Side-chain preferences of a nanobody at a helical face of a PadR regulator

The site posed a problem of mixed chemistry: a binder had to cover leucines and aromatic rings while accommodating interspersed arginines and glutamates. This largely helical surface belonged to a PadR N-terminal domain-containing transcription regulator from Actinomycetes, and the binder was a nanobody. All structures and binding outcomes described here were computed, and none was measured.

Target sequence: MRGASTRLFLLAELASRGEAHGHELRREAALGRAEMWSEVGIGSIYSTLRRMAEEGLLRVVRSEREGAMPERTVYALTAEGRKELSVLRAAMLREVVVGTDPFDLALACSADVPVQELRDVVTDRLSTLRVRISELEHLRISAGPHLDERDHLLFEHLLIRLRADIDWHEGLFAVFERKRNND

Starting nanobody: QVQLVESGGGLVQPGGSLRLSCAASGSDFIVHIHGWYRQAPGKQRELVAHITYLGGTDYADSVKGRFTISRDNAKNTVYLQMNSLKPEDTAVYYCNERLMRFGFGSNPRREDDGSWGQGTQVTVSS

In silico complex, binder last:
Amino acid sequence: MRGASTRLFLLAELASRGEAHGHELRREAALGRAEMWSEVGIGSIYSTLRRMAEEGLLRVVRSEREGAMPERTVYALTAEGRKELSVLRAAMLREVVVGTDPFDLALACSADVPVQELRDVVTDRLSTLRVRISELEHLRISAGPHLDERDHLLFEHLLIRLRADIDWHEGLFAVFERKRNND
Amino acid sequence: QVQLVESGGGLVQPGGSLRLSCAASGSDFIVHIHGWYRQAPGKQRELVAHITYLGGTDYADSVKGRFTISRDNAKNTVYLQMNSLKPEDTAVYYCNERLMRFGFGSNPRREDDGSWGQGTQVTVSS
């Protein structure tokens, strides 16, 4: 997942820019777009660029003289890189991902946790989720002039997921309230 | 008219700390990436740290664990807390504001696009 997302991000960014320094590509990964849409491995950007160049997907347009470091190396796509972009994009467009949340495992292992503590945990999680959705709604409104139709759809997707998670947590809180009342 | 005003630079001994501030005005703070860059004499300007509205941060490897970028959205101000300073941290530090890229259709070909402050000198010397 993370490796494929990082490869797709880099291939797509280079296709869009034509050529770019490694440091520009790392900066684009950190701009929040990758954070909003996928888990791009920022710490692996440079090693991934080097590997894709070794695979023939990228070519080095030019390199800084001393210490041919990826961050200062200019990359561009090869014909093979453009083919890989199409293959990865097609595969990821068809893949259905059901994400996992560490909370789910912790909850599954929580039979010995007092119900009051579980209620407090859910209350804290709800507070965090409500702040996050408010921040995203504010960002979406302020970013509106900069968004195209796909961007709007992706924001809506994030917001729908957060609303669904809030609804589930509210139901979970109600379950833990009923357990107290039955004591 | 975007203005970025840095402050907090100065002379400090190795191992010391400084806190840089960058007050931004004239732009929509929330849709921009804010960051600190530095330029030592005879060297290219290099990224130190970035921060986004959602709290995403990125640091140069040379400063990880020693520097912390933060922001105050109510004051449109970005901070850089610099701890455990070393002589190699000596440079002019620049605040930068760049439009956050939201989609591939919005191509920011402009590497140095955005606004820059005038810089503040940080000197680490015994």
């Amino acid at each position: 997942m993370r490796g494929a997302s990082t490869r797709l991000f880099l291939l797509a960014e280079l296709a869009s820019r034509g050529e770019a320094h490694g440091h520009e590509l790392r900066r684009e990964a950190a701009l929040g777009r990758a954070e909003m849409w996928s888990e791009v491995g920022i710490g692996s950007i440079y090693s991934t660029l080097r590997r894709m160049a070794e695979e023939g997907l990228l070519r080095v347009v030019r390199s800084e003289r001393e210490g041919a470091m990826p961050e200062r190396t200019v990359y561009a796509l090869t014909a093979e890189g453009r083919k890989e972009l199409s293959v990865l994009r097609a595969a990821m467009l068809r893949e259905v991902v059901v994400g996992t949340d560490p909370f789910d495992l912790a909850l599954a292992c929580s039979a010995d946790v007092p119900v009051q503590e579980l209620r407090d945990v859910v209350t804290d999680r709800l507070s965090t989720l409500r702040v996050r959705i408010s921040e995203l709604e504010h960002l979406r409104i302020s970013a509106g002039p900069h968004l195209d139709e796909r961007d709007h759809l992706l924001f809506e997707h994030l917001l729908i997921r957060l609303r669904a998670d809030i609804d589930w947590h509210e139901g979970l809180f109600a379950v833990f309230e009923r357990k107290r009342n039955n004591d | 008219q975007v203005q970025l005003v840095e402050s907090g630079g100065g002379l400090v001994q190795p191992g010391g700390s400084l806190r840089l501030s960058c007050a931004a005005s004239g732009s929509d703070f929330i849709v921009h990436i804010h960051g600190w860059y530095r330029q030592a004499p005879g060297k290219q300007r290099e990224l130190v740290a970035h921060i986004t509205y959602l709290g995403g941060t990125d640091y140069a490897d040379s400063v990880k664990g020693r520097f912390t970028i933060s922001r105050d959205n109510a004051k449109n101000t970005v901070y850089l807390q610099m701890n455990s300073l070393k002589p190699e941290d000596t440079a002019v530090y620049y605040c930068n504001e760049r439009l956050m890229r939201f989609g591939f259709g919005s191509n920011p070909r402009r590497e140095d696009d955005g606004s820059w402050g005038q810089g503040t000198q940080v000197t680490v010397s015994s």

Residues were numbered sequentially along each chain, without an antibody numbering scheme. Each mutant was made from, and compared with, the best design so far, called the template.

The first mutant had glutamine in place of Arg98, a CDR3 residue lying near the like charge of target Arg27. It ranked level with the template. Gln98 only grazed Arg27, and binder Leu54 lost contact with target Leu139, so relieving this repulsion apparently brought no net gain.

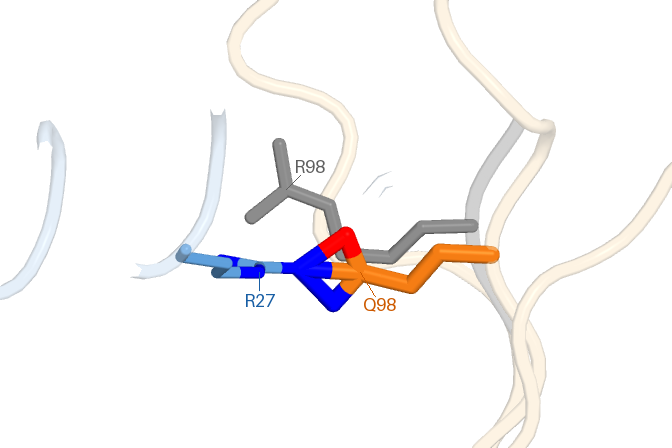
Glutamine in place of Arg98 near target Arg27, with the old side chain gray, the new one orange and target residues blue. Throughout, dashed lines are the polar contacts of just the one model drawn; a bond that most other predictions lack is treated as absent in the text.

Tyrosine was tried in place of Arg101, which reached from CDR3 to form salt bridges with target Glu13 and Glu28 and a hydrogen bond with Ser16, while lying near Arg17 and Arg33. Predicted affinity was essentially unchanged. The ring rested on target Glu28, and the loss of attraction may have been balanced by the loss of repulsion.

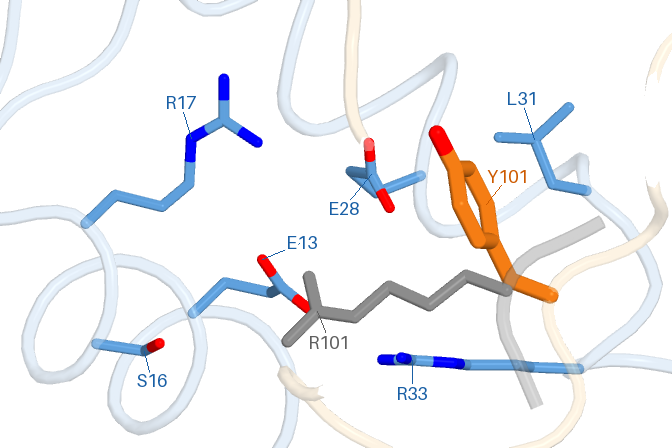
Tyrosine in place of Arg101, with target Glu13, Arg17, Glu28 and Arg33.

The next mutant carried aspartate in place of Phe102, whose ring extended from CDR3 against target Leu139, Ala143, His146, Leu147 and Phe155. It ranked lower, and no reliable binding arrangement emerged. A small, charged side chain probably could neither fill this nonpolar patch nor shed its water cheaply.

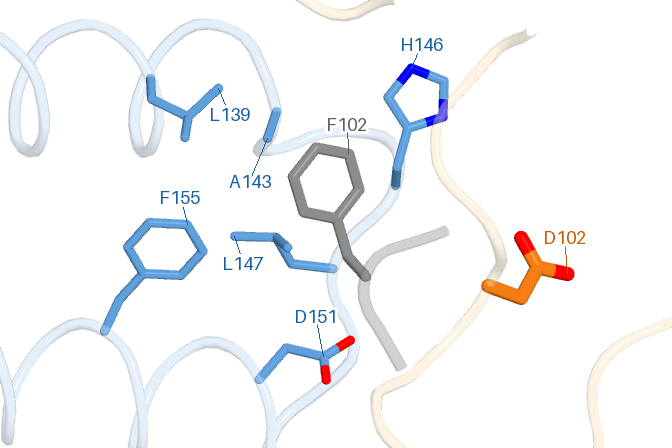
Aspartate in place of Phe102, overlaid on the template's pose, with target Leu139, His146, Leu147 and Phe155.

In CDR1, glutamate was put in place of Ile33, which lay against target Leu31. The swap was expected to enhance affinity, and this mutant became the template. Glu33 itself held no lasting contact, but in CDR3, Pro108 now met target Arg17 and Arg109 formed backbone hydrogen bonds with target Arg17 and Glu28. Binder Arg98 and Arg101 also lost their close approaches to target arginines. The benefit therefore seemed indirect, perhaps through a resettled CDR3.

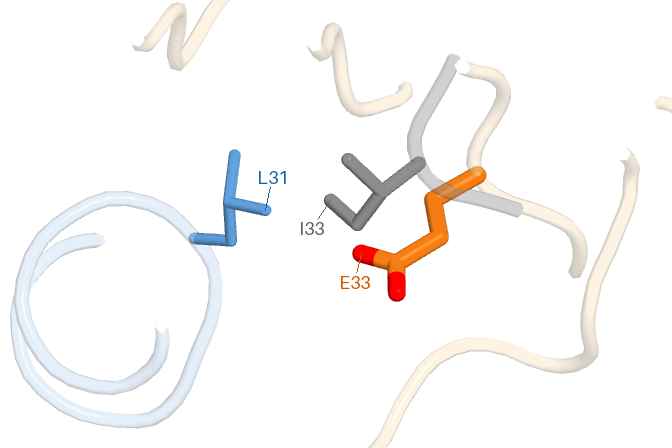
Glutamate in place of Ile33, beside target Leu31.

Phenylalanine in place of Tyr53 altered a CDR2 residue that touched target Glu135 and Leu139 and hydrogen-bonded to the Glu135 backbone. The ranking held steady. Phe53 kept the packing without the hydrogen bond, suggesting that the hydroxyl was dispensable.

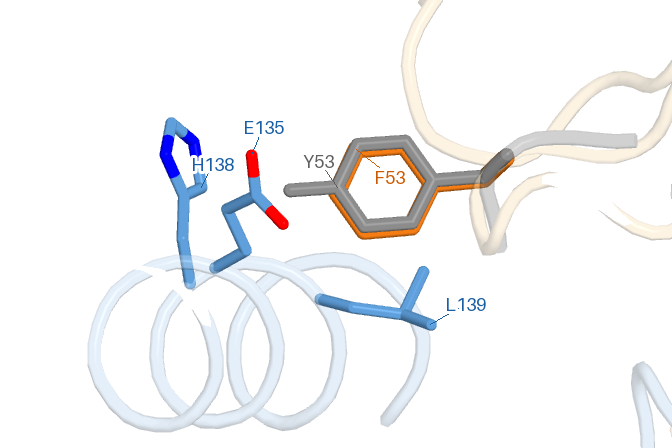
Phenylalanine in place of Tyr53, with target Glu135, His138 and Leu139.

One mutant combined leucine in place of Ile51, a CDR2 residue with no persistent target contact, and histidine in place of Arg101, the partner of target Glu13 and Glu28. Predicted affinity was far lower, and the complex could not be modelled with confidence. Histidine is short and mostly neutral, but tyrosine had been tolerated there in the earlier template, so lost salt bridges were an incomplete explanation. Neither swap could be blamed alone.

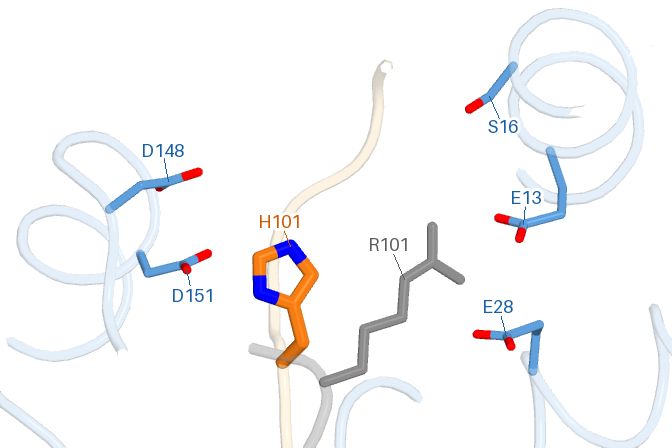
Histidine in place of Arg101, with target Glu13, Ser16 and Glu28.

Glutamate in place of Asp28 lengthened a CDR1 side chain that just reached target Ser142. The mutant ranked much as the template did. The new acid merely brushed Ser142 and His146, as befitted a peripheral position.

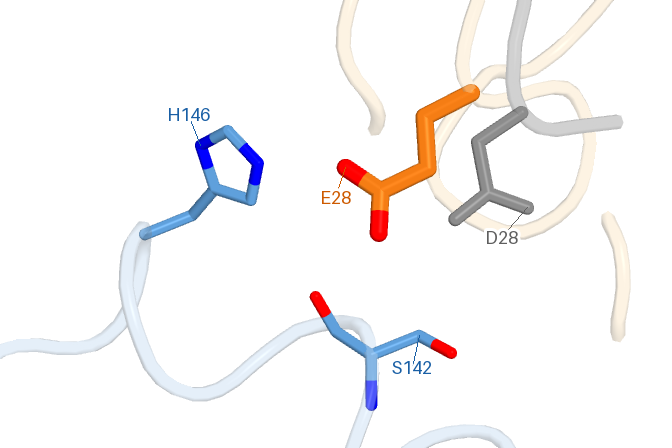
Glutamate in place of binder Asp28, near target Ser142 and His146.

Proline was then put in place of Ile30, which packed from CDR1 against target His138 and Leu139. This was expected to reduce affinity. Pro30 only skimmed Leu139 and Ser142, and the contacts recently gained by binder Pro108 and Arg109 disappeared. Proline probably lacked the reach of isoleucine and may also have constrained the loop.

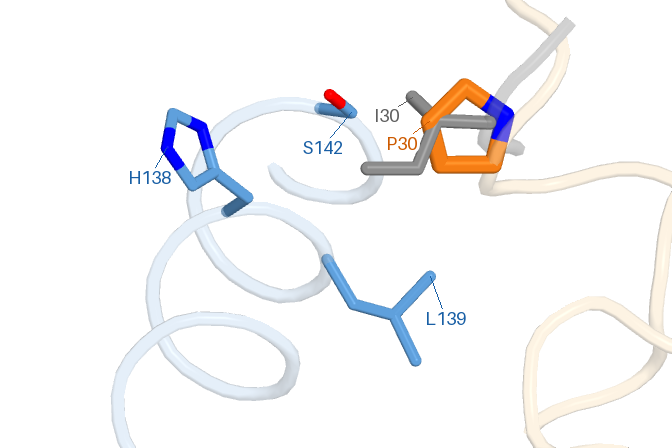
Proline in place of Ile30, with target His138, Leu139 and Ser142.

Asparagine in place of Gly56 was paired with glutamine in place of Met100. The CDR2 glycine had only lightly touched target Leu31 and Glu35, and the CDR3 methionine had no stable contact. The mutant ranked higher and became the template, carrying both swaps forward. Asn56 packed on target Leu31 and hydrogen-bonded to its backbone and to Glu35, while Gln100 grazed Leu139. The amide at position 56 offered a plausible explanation, although the swaps were never separated.

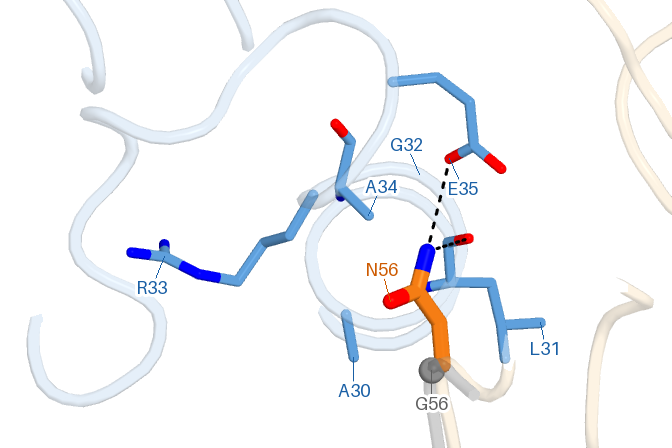
Asparagine in place of Gly56, with target Leu31 and Glu35.

Another mutant had tyrosine in place of Asp113, a CDR3 residue that made no consistent contact with the target. It ranked far lower and yielded no dependable pose. Interface contacts did not explain this, though the aspartate may have supported the loop's shape.

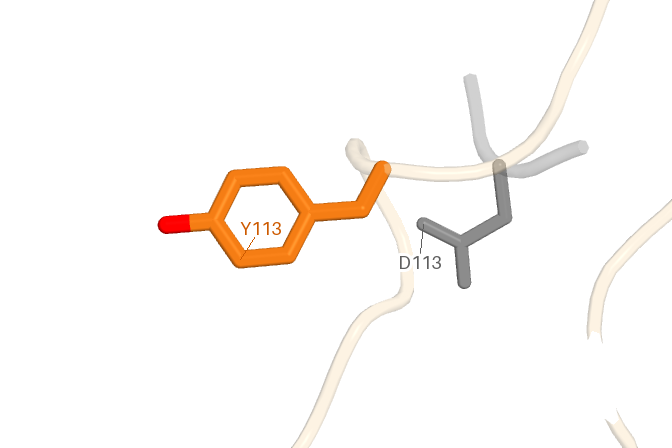
Tyrosine in place of Asp113, with no target residue close enough to be drawn.

Alanine was tested in place of His50, a CDR2 residue that by now rested on target Leu31. Predicted affinity was higher, and the swap was kept in the template. Ala50 preserved that contact, so a methyl group may have suited the leucine better than a bulky, polar ring.

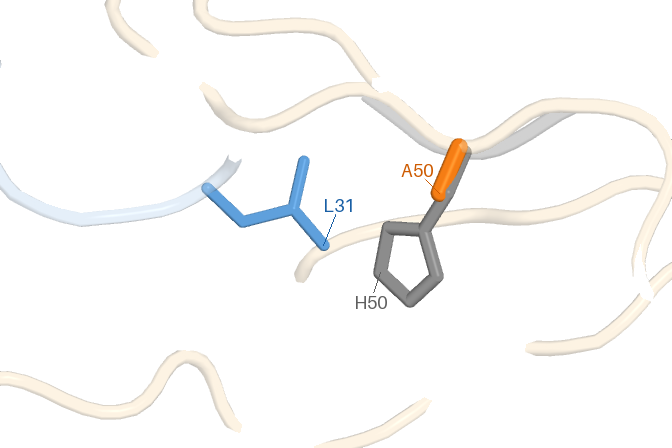
Alanine in place of His50, against target Leu31.

Proline in place of Arg109 changed a CDR3 residue with backbone hydrogen bonds to target Arg17 and Glu28, a salt bridge to Glu28, and packing against Glu28 and Leu31. The rank was about the same. Pro109 retained the bond to Arg17 and the packing on Glu28, and a new salt bridge between binder Glu33 and target Arg27 may have offset the losses.

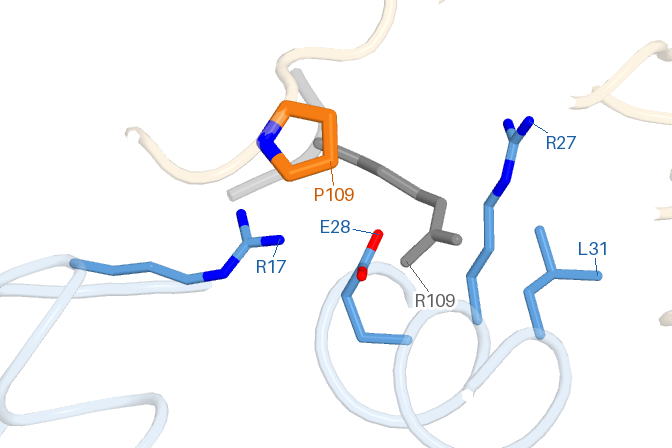
Proline in place of Arg109, with target Arg17, Arg27, Glu28 and Leu31.

Serine in place of Thr52 removed a methyl group from a CDR2 residue bearing on target Leu31. The mutant ranked lower. Ser52 still reached Leu31, but binder Tyr53, Leu54 and Asp58 lost packing on target Glu135, Leu139 and Leu31, respectively. A side chain larger than serine may have helped to seat the loop.

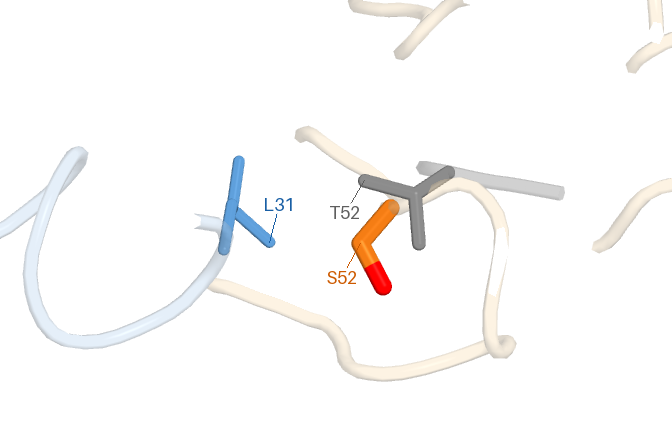
Serine in place of Thr52, beside target Leu31.

Tryptophan in place of Asn56, which lay on target Leu31, was combined with tyrosine in place of Phe104, a CDR3 residue against target Phe9, Ala12, Glu13 and Trp37. Together they were expected to reduce affinity. Trp56 lay instead on target Arg33 and Ala34, while Tyr104 gained a hydrogen bond to Glu13 but left Ala12. Binder Arg109 also lost packing on target Glu28 and Leu31. Either enlarged side chain could have disturbed the fit.

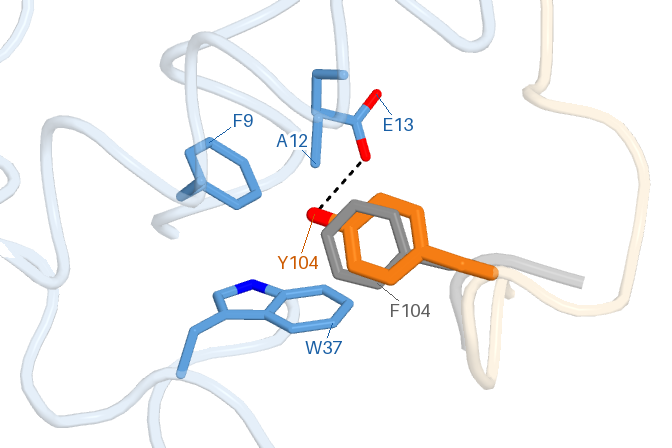
Tyrosine in place of Phe104, with target Phe9, Ala12, Glu13 and Trp37.

A further mutant had serine in place of Ile30, which touched target His138 and Leu139, and tyrosine in place of Pro108, which touched target Arg17. Its predicted affinity was lower. Ser30 traded its packing for a hydrogen bond to target Ser142, and Tyr108 left Arg17 and scarcely reached His146. The result agreed with a preference for nonpolar bulk at position 30, but either swap could have been responsible.

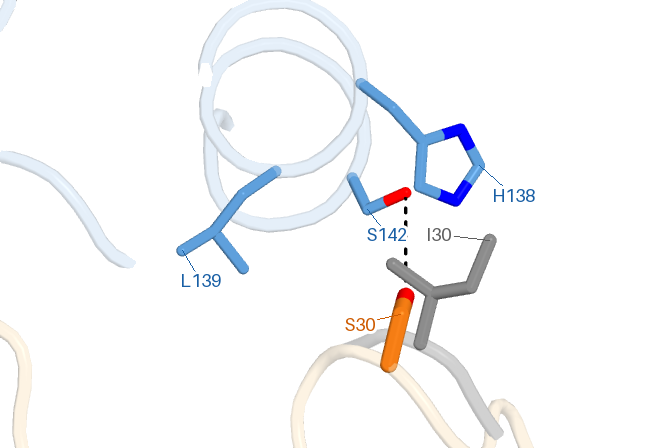
Serine in place of Ile30, with target His138, Leu139 and Ser142.

Asparagine was placed in CDR3 in place of Ser106, which had only marginal contact with target His146. The ranking did not appreciably move. Asn106 hydrogen-bonded to the His146 backbone, a gain that perhaps only replaced a bond to water.

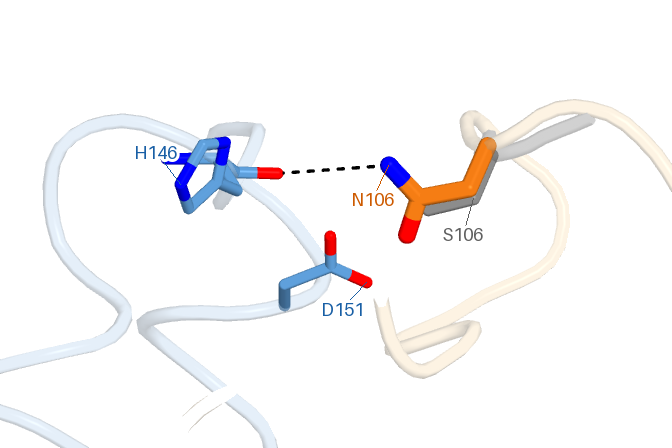
Asparagine in place of Ser106, near target His146 and Asp151.

Leucine in place of Phe102 returned to the ring that lay against target Leu139, Ala143, His146, Leu147 and Phe155. The swap was expected to reduce affinity. Leu102 kept the aliphatic partners but missed His146 and Phe155, and binder Arg109 lost packing on target Glu28 and Leu31. Taken with the aspartate mutant, this suggested that the patch called for aromatic size as well as hydrophobicity.

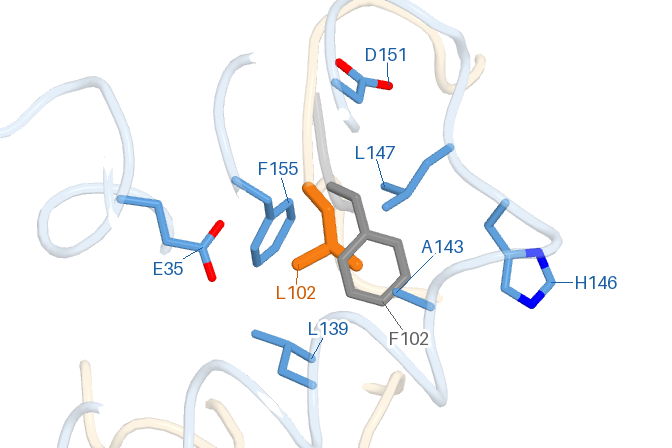
Leucine in place of Phe102, with target Leu139, Ala143, His146, Leu147 and Phe155.

Arginine in place of Thr52, which contacted target Leu31, was tested with asparagine in place of Tyr59, whose backbone bonded from CDR2 to target Arg26. Predicted affinity stayed close to the template's. Arg52 kept the Leu31 contact and formed salt bridges with target Glu28 and Glu35, but binder Arg101 lost its own bridge to Glu28, and Asn59 only brushed Arg26. Gains and losses appeared to cancel.

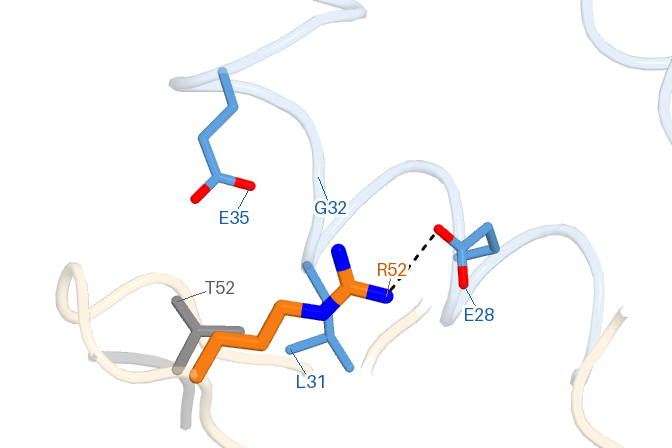
Arginine in place of Thr52, with target Glu28, Leu31 and Glu35.

The best design overall carried glutamate in place of Ile33, alanine in place of His50, asparagine in place of Gly56 and glutamine in place of Met100. It ranked far higher than the starting nanobody, although its interface was predicted with only moderate confidence.

Final sequence: QVQLVESGGGLVQPGGSLRLSCAASGSDFIVHEHGWYRQAPGKQRELVAAITYLGNTDYADSVKGRFTISRDNAKNTVYLQMNSLKPEDTAVYYCNERLQRFGFGSNPRREDDGSWGQGTQVTVSS

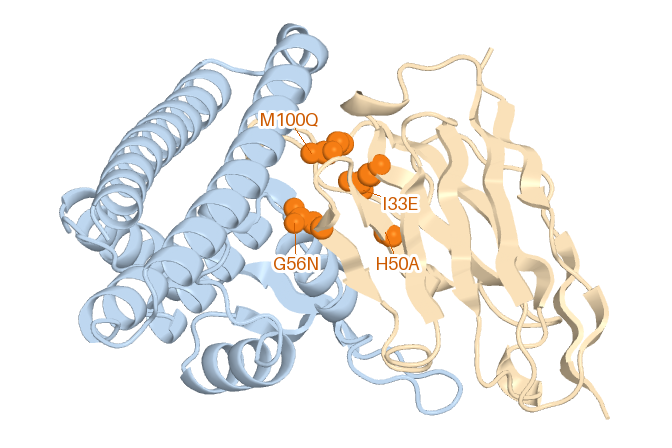
The final complex, with the target pale blue, the binder pale orange and side chains that differ from the start as orange spheres.

The predictions favored a binder anchored by nonpolar packing: phenylalanine at position 102 reaching target His146 and Phe155, isoleucine at 30 against target His138 and Leu139, and a ring at 53, with or without a hydroxyl. Phe104 covered target Phe9 and Trp37, although it was never varied alone. Around target Leu31, they favored alanine at 50, threonine over serine at 52 and, as part of a paired swap, asparagine at 56. Glutamate at 33 and aspartate at 113 were preferred despite lacking steady target contacts. Binder Asp58 and Asp61 paired with target Arg26 but went untested, whereas the arginines at 101 and 109 could each be replaced with little predicted effect. The changes to avoid were smaller or charged side chains at 102, proline at 30, serine at 52 and tyrosine at 113, and an added hydrogen bond or salt bridge was not by itself enough to raise predicted affinity.